Variants of a minibinder against a tail assembly chaperone

The target is a tail assembly chaperone from Enterobacterales: MPKITVKEQSAPQPAASQEEKTVLTDSKGRHITLRELDPLEESRIFIAVGAANAANHTYMSGYAFPAAMVESIDDIDYQIPVNQAQIDGRLKHLGREGMLAIREYMIDAMKNAGLGASEDDVEQAAKN

The starting design is a 90-residue minibinder: SNSERAVQSLFFMAYSMAARVARNSKSKEERRRRALSALRALKRFYVDYLGMREDVFDKEMREIMKEAFEENGVSSKEAEEIVDEVFSES

Folding the sequences together gives this model.
């Protein structure tokens, strides 16, 4: 079945799609593109890792979901993982440098949403 | 924005974990124990690892856990009791 593209528009469809994607640069200079996962895709990740890992929040939030968010590393494209081996392989490709870049992105996203630690948190610690 | 969507995804992951606690626990006591364990792991990740403010974490996680429990077969009364108990112990 050919993909049905909504009637041809002179609108910049590629630019809009590109604006939705987050691109990170890790300490090795690699470009890591992240995708958004919708709730259905997130539920599939719980199935992909099996019941024991799905119950482990630190593993799911710190490793499995970040790996599932990776759409590409430089020229290597990744689909949403459907099993543990695909998640493990992507984690191996990311390495510490790629995972740190993703962590830094999540920290920055939290700060930009007004949820991160700030000068107030430092002042609170100092009052102890 | 991408930042807001990333944060919403993080909160949805917390919801999904709490929903599994509700679904997979066979008694109120088991659900309470698993909820406390999950809350401590969530706090280490969101607050300690990602730098979320503790007041935001407490507020959001209370709401998320209660909602996840209620949507997964736990009465509103039990959900509120468990949430209050685990947050007082955490």
């Amino acid at each position: 079945m050919p993909k049905i593209t909504v009637k041809e528009q002179s609108a910049p469809q590629p630019a809009a799609s590109q604006e939705e994607k987050t691109v990170l640069t890790d300490s090795k200079g690699r470009h890591i593109t992240l995708r958004e996962l919708d709730p259905l895709e997130e539920s599939r990740i719980f199935i992909a890792v099996g019941a024991a890992n799905a119950a482990n929040h630190t593993y799911m939030s710190g490793y499995a979901f970040p790996a599932a968010m990776v759409e590409s590393i430089d020229d290597i494209d990744y689909q949403i993982p459907v099993n543990q081996a695909q998640i493990d392989g992507r984690l191996k490709h990311l390495g510490r440098e790629g995972m740190l870049a993703i962590r830094e992105y999540m920290i920055d996203a939290m700060k930009n949403a007004g949820l991160g630690a700030s000068e107030d948190d430092v002042e609170q610690a100092a009052k102890n | 924005s991408n930042s807001e969507r990333a944060v919403q995804s993080l909160f949805f992951m917390a919801y999904s974990m709490a929903a599994r606690v509700a679904r997979n626990s066979k008694s109120k006591e088991e659900r309470r124990r698993r909820a406390l364990s999950a809350l401590r792991a969530l706090k280490r990740f969101y607050v300690d690892y990602l730098g979320m403010r503790e007041d935001v974490f407490d507020k959001e996680m209370r709401e998320i856990m209660k909602e996840a429990f209620e949507e997964n077969g736990v009465s509103s009364k039990e959900a509120e009791e468990i949430v209050d108990e685990v947050f007082s112990e955490s």

The site is mostly helical. The binder's first helix runs from target Tyr105, Ala109 and Leu115 across to Glu42, Phe46 and Phe65. Its second helix meets target Ser61, Gly62, Arg103, Met106 and Met110, and the following loop makes backbone hydrogen bonds with the target loop from Gly114 to Ala117. Every structure and binding outcome here is computed rather than measured. Each candidate is made from the running best, initially the starting design, and compared with it.

1. The first candidate has valine in place of Met13, a first-helix residue that rests on target Ser61 and Phe65. What this produces is weaker predicted binding, with no reliable placement on the target. The short, branched valine probably cannot reach the surface that methionine covers.

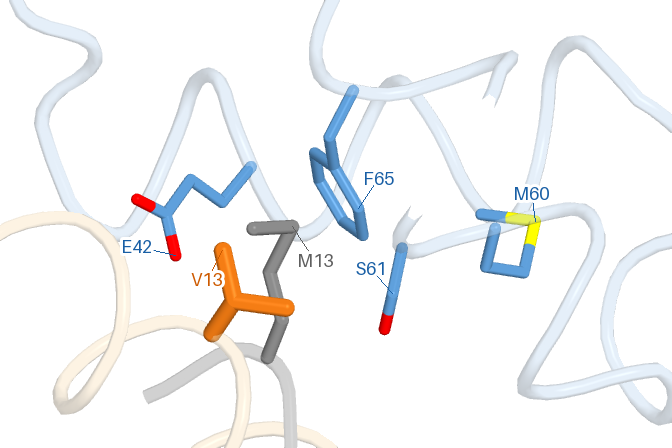
Valine in place of Met13 near target Ser61 and Phe65, with the old side chain gray, the new one orange and target residues blue. Only one of the repeated predictions is pictured each time, with dashes for its possible hydrogen bonds; only those that persist from model to model count as bonds in the text.

2. The binder is changed by threonine in place of Leu50, at the end of the second helix, and valine in place of Met52, in the next loop. Both original residues touch target Met110, and Leu50 also touches Met106. What follows for predicted binding is impairment, and the complex becomes uncertain. Lost hydrophobic coverage is a plausible cause, though neither mutation can be singled out.

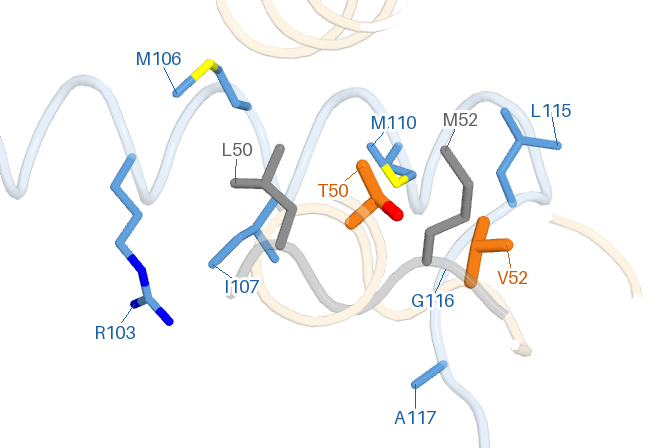
Threonine and valine in place of Leu50 and Met52, superimposed on the earlier pose near target Met106 and Met110.

3. Leucine goes in place of Ser3, which lies against target Ala109 and hydrogen-bonds to Asn112 from the start of the first helix. The change decreases the binder's predicted affinity. No convincing bound arrangement emerges, perhaps because this spot accommodates a large side chain poorly.

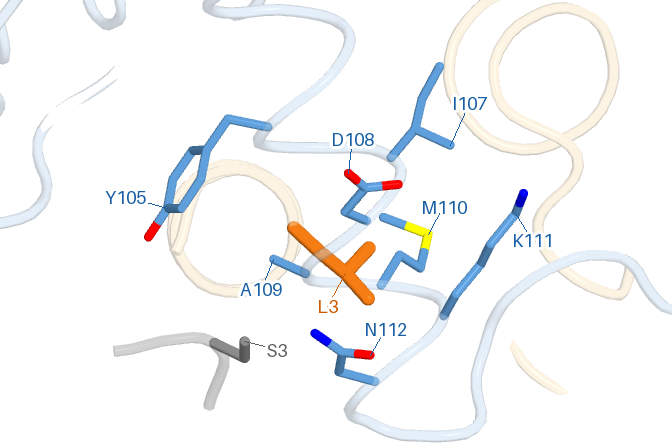
Leucine in place of Ser3, overlaid on the earlier pose beside target Ala109 and Asn112.

4. This candidate has histidine in place of Arg20, which leans on target Phe46 from farther along the first helix. What it produces is much tighter predicted binding, and it becomes the running best. His20 keeps the same partner, and a compact ring may suit that aromatic surface better than a long, charged chain. Elsewhere, binder Leu10 gains target Met106, binder Ser37 hydrogen-bonds to target His57, and the hydrogen bond to target Glu42 passes from binder Ser9 to Ser16. Binder Ser16 and Met17 lose contact with target Phe46.

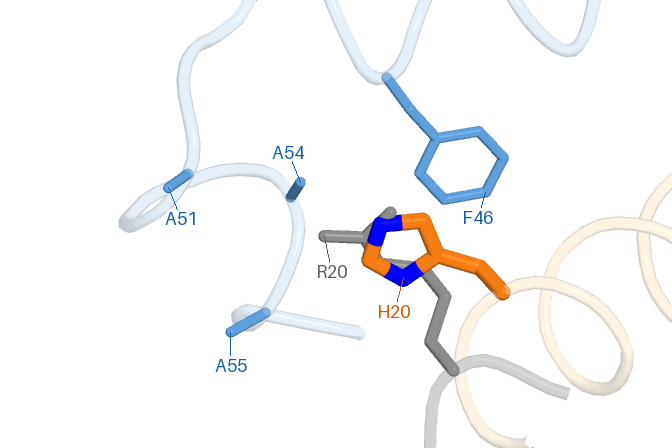
Histidine in place of Arg20, with target Phe46, Ala54 and Ala55.

5. The second helix is changed by threonine in place of Tyr49, which lies against target Arg103 and hydrogen-bonds to it through the backbone. What follows for modelled binding is little net effect, so the running best stands. Thr49 only grazes target Arg103 and Ile107, suggesting that the tyrosine's contacts contribute little.

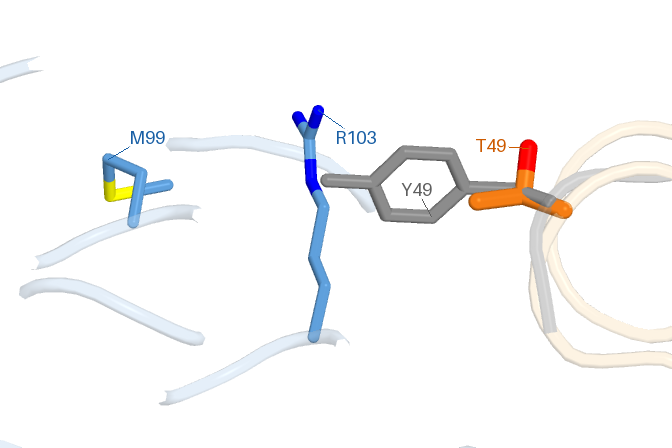
Threonine in place of Tyr49, with target Met99 and Arg103.

6. Glutamine now goes in place of the same Tyr49, beside target Arg103. The change leaves predicted affinity about the same and is not kept. Gln49 likewise just brushes target Arg103 and Ile107. Binder Phe45 loses target Gly62, and binder Ser3 loses its hydrogen bond to target Asn112, apparently at little cost.

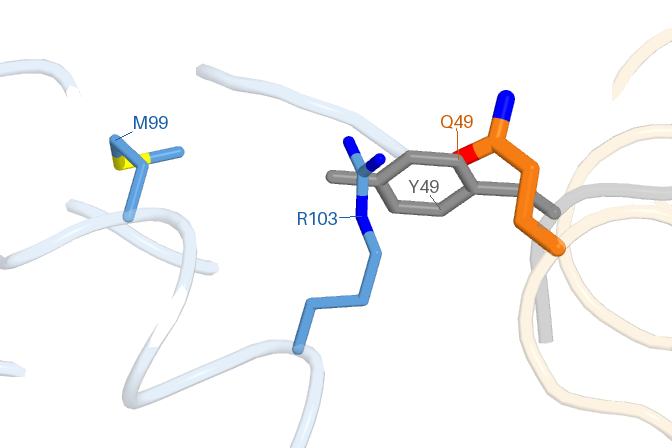
Glutamine in place of Tyr49, near target Met99 and Arg103.

7. Next comes tyrosine in place of Met13, over target Ser61 and Phe65. What this produces is far weaker predicted binding, without a dependable pose. Since the smaller valine also fares poorly, the position seems to need methionine's slender, flexible shape.

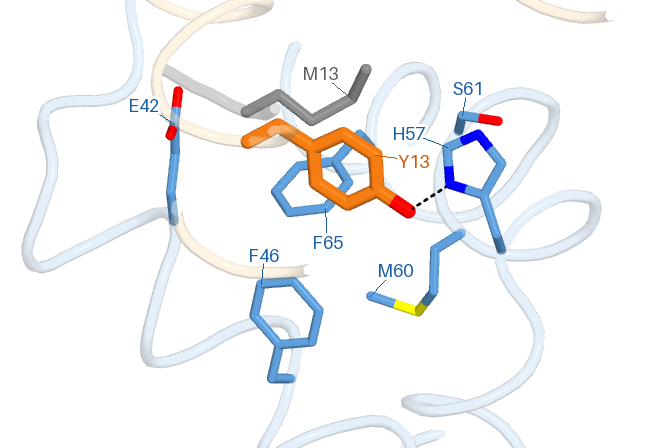
Tyrosine in place of Met13, among target Glu42, Met60, Ser61 and Phe65.

8. The binder receives lysine in place of Leu10, which touches target Met106, and leucine in place of Met13, which touches target Ser61 and Phe65. What follows for predicted binding is severe impairment, with the docking unresolved. A charge against a nonpolar surface could be responsible, as could branching at position 13; the pair does not separate them.

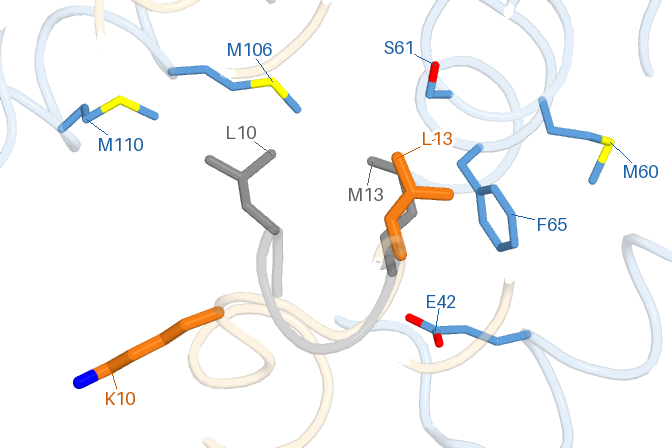
Lysine and leucine in place of Leu10 and Met13, superimposed on the earlier pose near target Phe65 and Met106.

9. Leucine goes in place of Val7, a first-helix neighbour of target Leu115. The change sharply decreases computed affinity and leaves no trustworthy pose. Leucine is only one carbon larger, so I suspect a close fit with little room for a different shape.

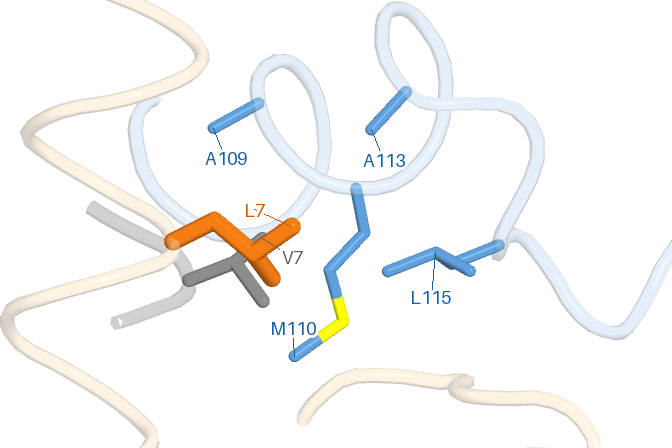
Leucine in place of Val7, with target Ala109, Met110 and Leu115.

10. This candidate has phenylalanine in place of Ser3, which contacts target Ala109 and Asn112. The result is weaker predicted binding. Yet the ring spreads over target Tyr105, Asp108, Ala109 and Asn112, while binder Arg5 and Val7 gain packing against target Glu36 and Ala109, respectively. Those added contacts do not explain the decline, although, taken with the leucine result, it suggests that a small polar residue suits this position.

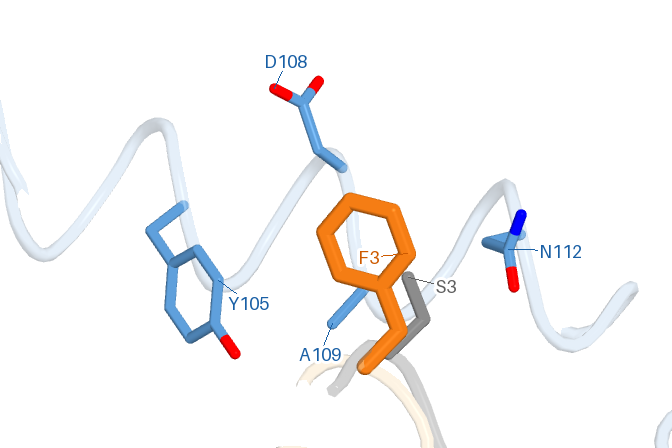
Phenylalanine in place of Ser3, with target Tyr105, Asp108, Ala109 and Asn112.

11. The second helix is changed by leucine in place of Arg44, which hydrogen-bonds to target Thr58. What follows for predicted binding is essentially no net effect, and arginine stays. Leu44 finds no lasting partner, while binder Met17 regains target Phe46. The hydrogen bond appears dispensable.

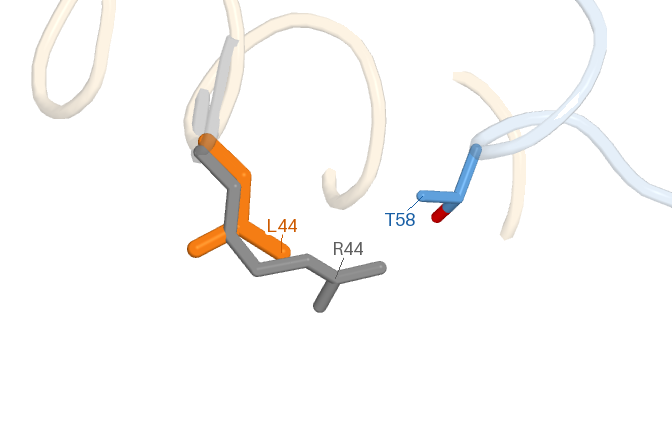
Leucine in place of Arg44, near target Thr58.

12. Arginine goes in place of Phe11, which sits against target Leu115 from the first helix. The change greatly decreases predicted affinity, and no well-defined complex remains. The likely reason is that a charged group makes a poor substitute for a nonpolar ring covering the target's leucine.

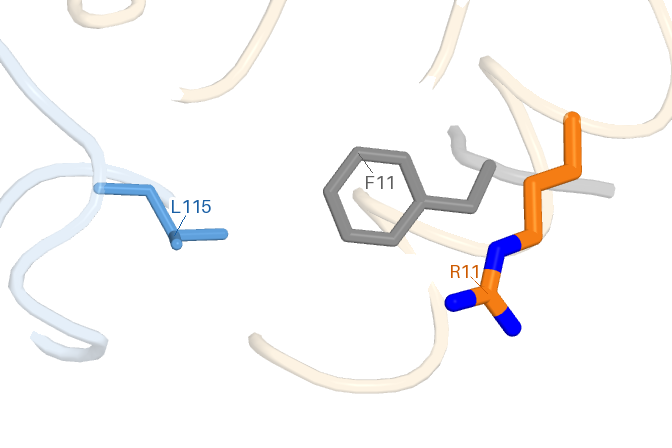
Arginine in place of Phe11, beside target Leu115.

13. Here the third helix has leucine in place of Val56, another partner of target Leu115. What this produces is roughly unaltered predicted binding, so valine remains. Leu56 keeps the contact. Binder Val7 gains target Ala109 and Met110, and binder Met17 gains target Phe46, but binder Leu50 leaves target Met110 and binder Arg53 loses its hydrogen bond to target Gly114. The gains and losses may cancel.

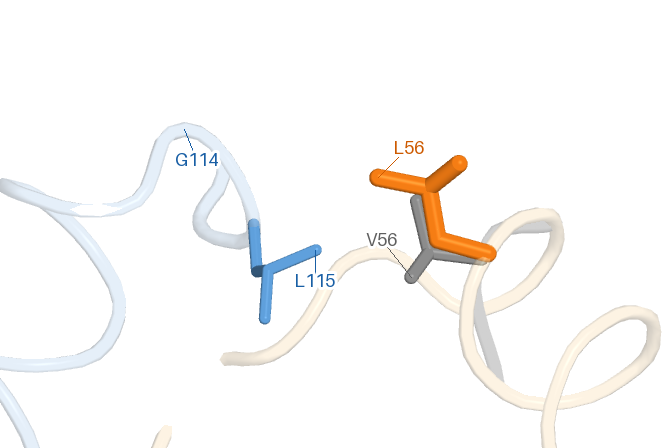
Leucine in place of Val56, with target Gly114 and Leu115.

14. The first helix is changed by asparagine in place of Phe12, which presses against target Pro39 and Glu42. What follows for predicted binding is a large enhancement, and Asn12 joins His20 in the running best. The asparagine scarcely reaches target Glu42, but binder Arg5, Met17 and Leu50 gain packing against target Glu36, Phe46 and Arg103, respectively. Removing a bulky ring from beside a carboxylate may let the whole binder settle better.

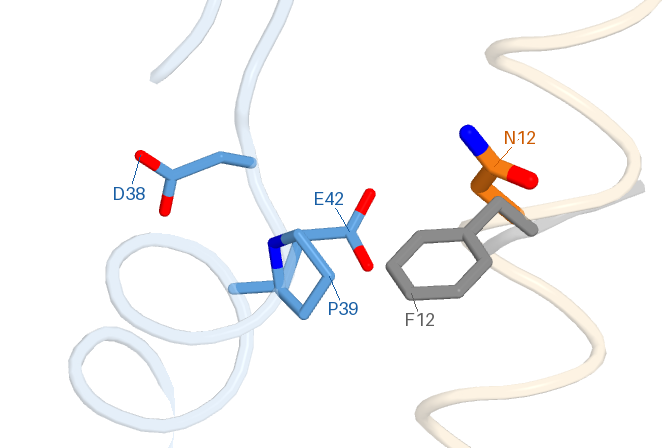
Asparagine in place of Phe12, with target Asp38, Pro39 and Glu42.

15. One turn along, valine goes in place of Ser16, which touches and hydrogen-bonds to target Glu42. The change decreases predicted affinity. Val16 contacts target Pro39, Glu42, Ser43 and Phe46, and new hydrogen bonds link the backbone of binder Met13 to target Glu42 and binder Arg53 to target Gly116. However, binder Met17 loses target Ser61 and binder Ala41 loses target Thr58. The gains probably fail to make up for taking a hydroxyl away from the carboxylate.

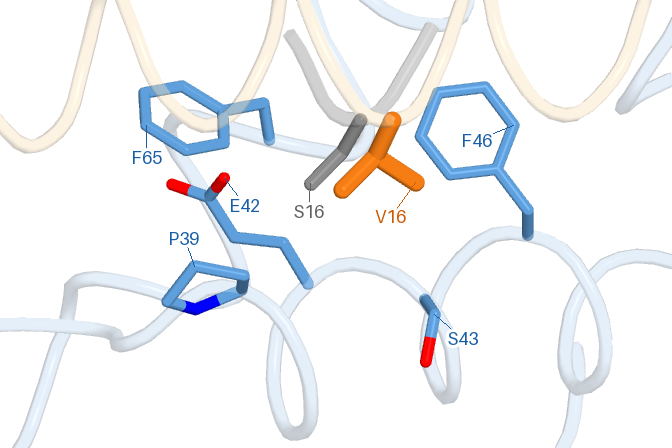
Valine in place of Ser16, with target Pro39, Glu42, Ser43 and Phe46.

16. This candidate has phenylalanine in place of Tyr46, a second-helix residue with no persistent target contact, and tyrosine in place of Gly51, a loop residue whose backbone pairs with that of target Ala117. What they produce is tighter predicted binding, and both enter the running best. Binder Phe46 meets target Met110. Tyr51 keeps the backbone pairing, hydrogen-bonds to target Arg103 and covers target Ile107, Val122 and Ala125. Binder Leu50 shifts from target Arg103 to Ile107, and binder Met17 gains target Met60. Extra hydrophobic burial probably helps, but neither mutation can take the credit alone.

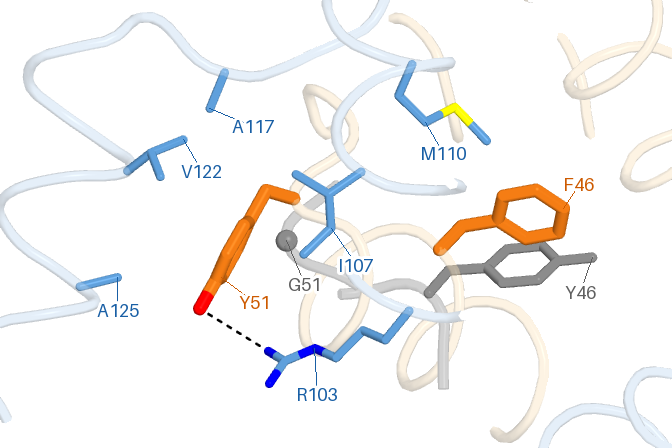
Phenylalanine and tyrosine in place of Tyr46 and Gly51, with target Arg103, Ile107, Met110 and Val122.

17. The binder is changed by isoleucine in place of Tyr49, still touching and backbone-bonded to target Arg103. What follows for computed binding is no appreciable effect, and tyrosine stays. Ile49 still lies against target Arg103, but the hydrogen bonds to it from binder positions 49 and 51 disappear, and binder Leu50 loses target Ile107. Neither bond seems essential.

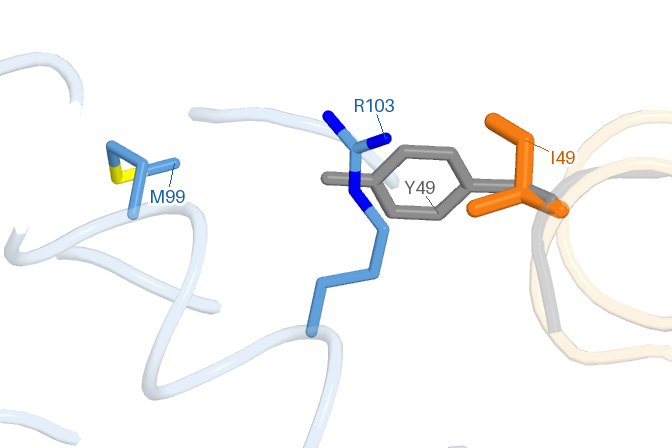
Isoleucine in place of Tyr49, beside target Met99 and Arg103.

The best design overall is candidate 16, carrying Asn12, His20, Phe46 and Tyr51. Its interface is confidently modelled, and its predicted binding is far better than that of the starting design: SNSERAVQSLFNMAYSMAAHVARNSKSKEERRRRALSALRALKRFFVDYLYMREDVFDKEMREIMKEAFEENGVSSKEAEEIVDEVFSES

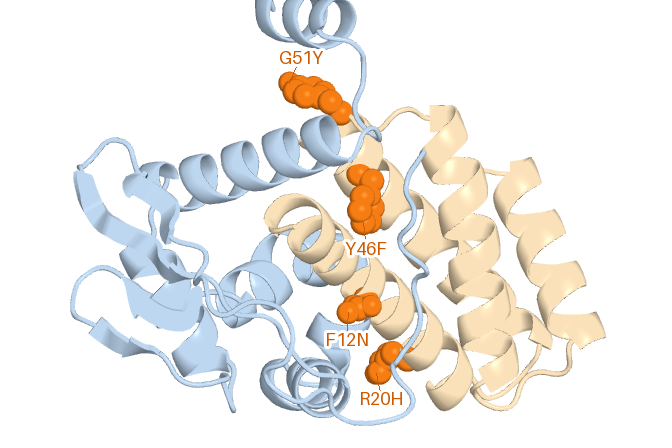
The whole final complex, with the target pale blue, the binder pale orange and side chains that differ from the start as orange spheres.

The predictions favor a closely fitted hydrophobic face on the binder's first helix: Val7 and Phe11 around target Leu115, and a flexible methionine at 13 over target Ser61 and Phe65. Binder Leu10, Leu50 and Met52 probably should stay nonpolar near target Met106 and Met110, although the evidence comes only from paired mutations. Phenylalanine at 46 and tyrosine at 51, favored as a pair, extend that face over target Ile107, Met110, Val122 and Ala125.

Near target Glu42, the predictions favor small polar side chains, with asparagine at binder position 12 and a hydrogen-bonding serine at 16. Against target Phe46, they prefer histidine to arginine at 20. Binder positions 44, 49 and 56 tolerate the substitutions tried without gaining from them. The things to avoid are added bulk at 3 and 7, a positive charge at 11 and possibly 10, branched or aromatic replacements at 13, and hydrophobic side chains at 12 and 16, even when they touch more of the target.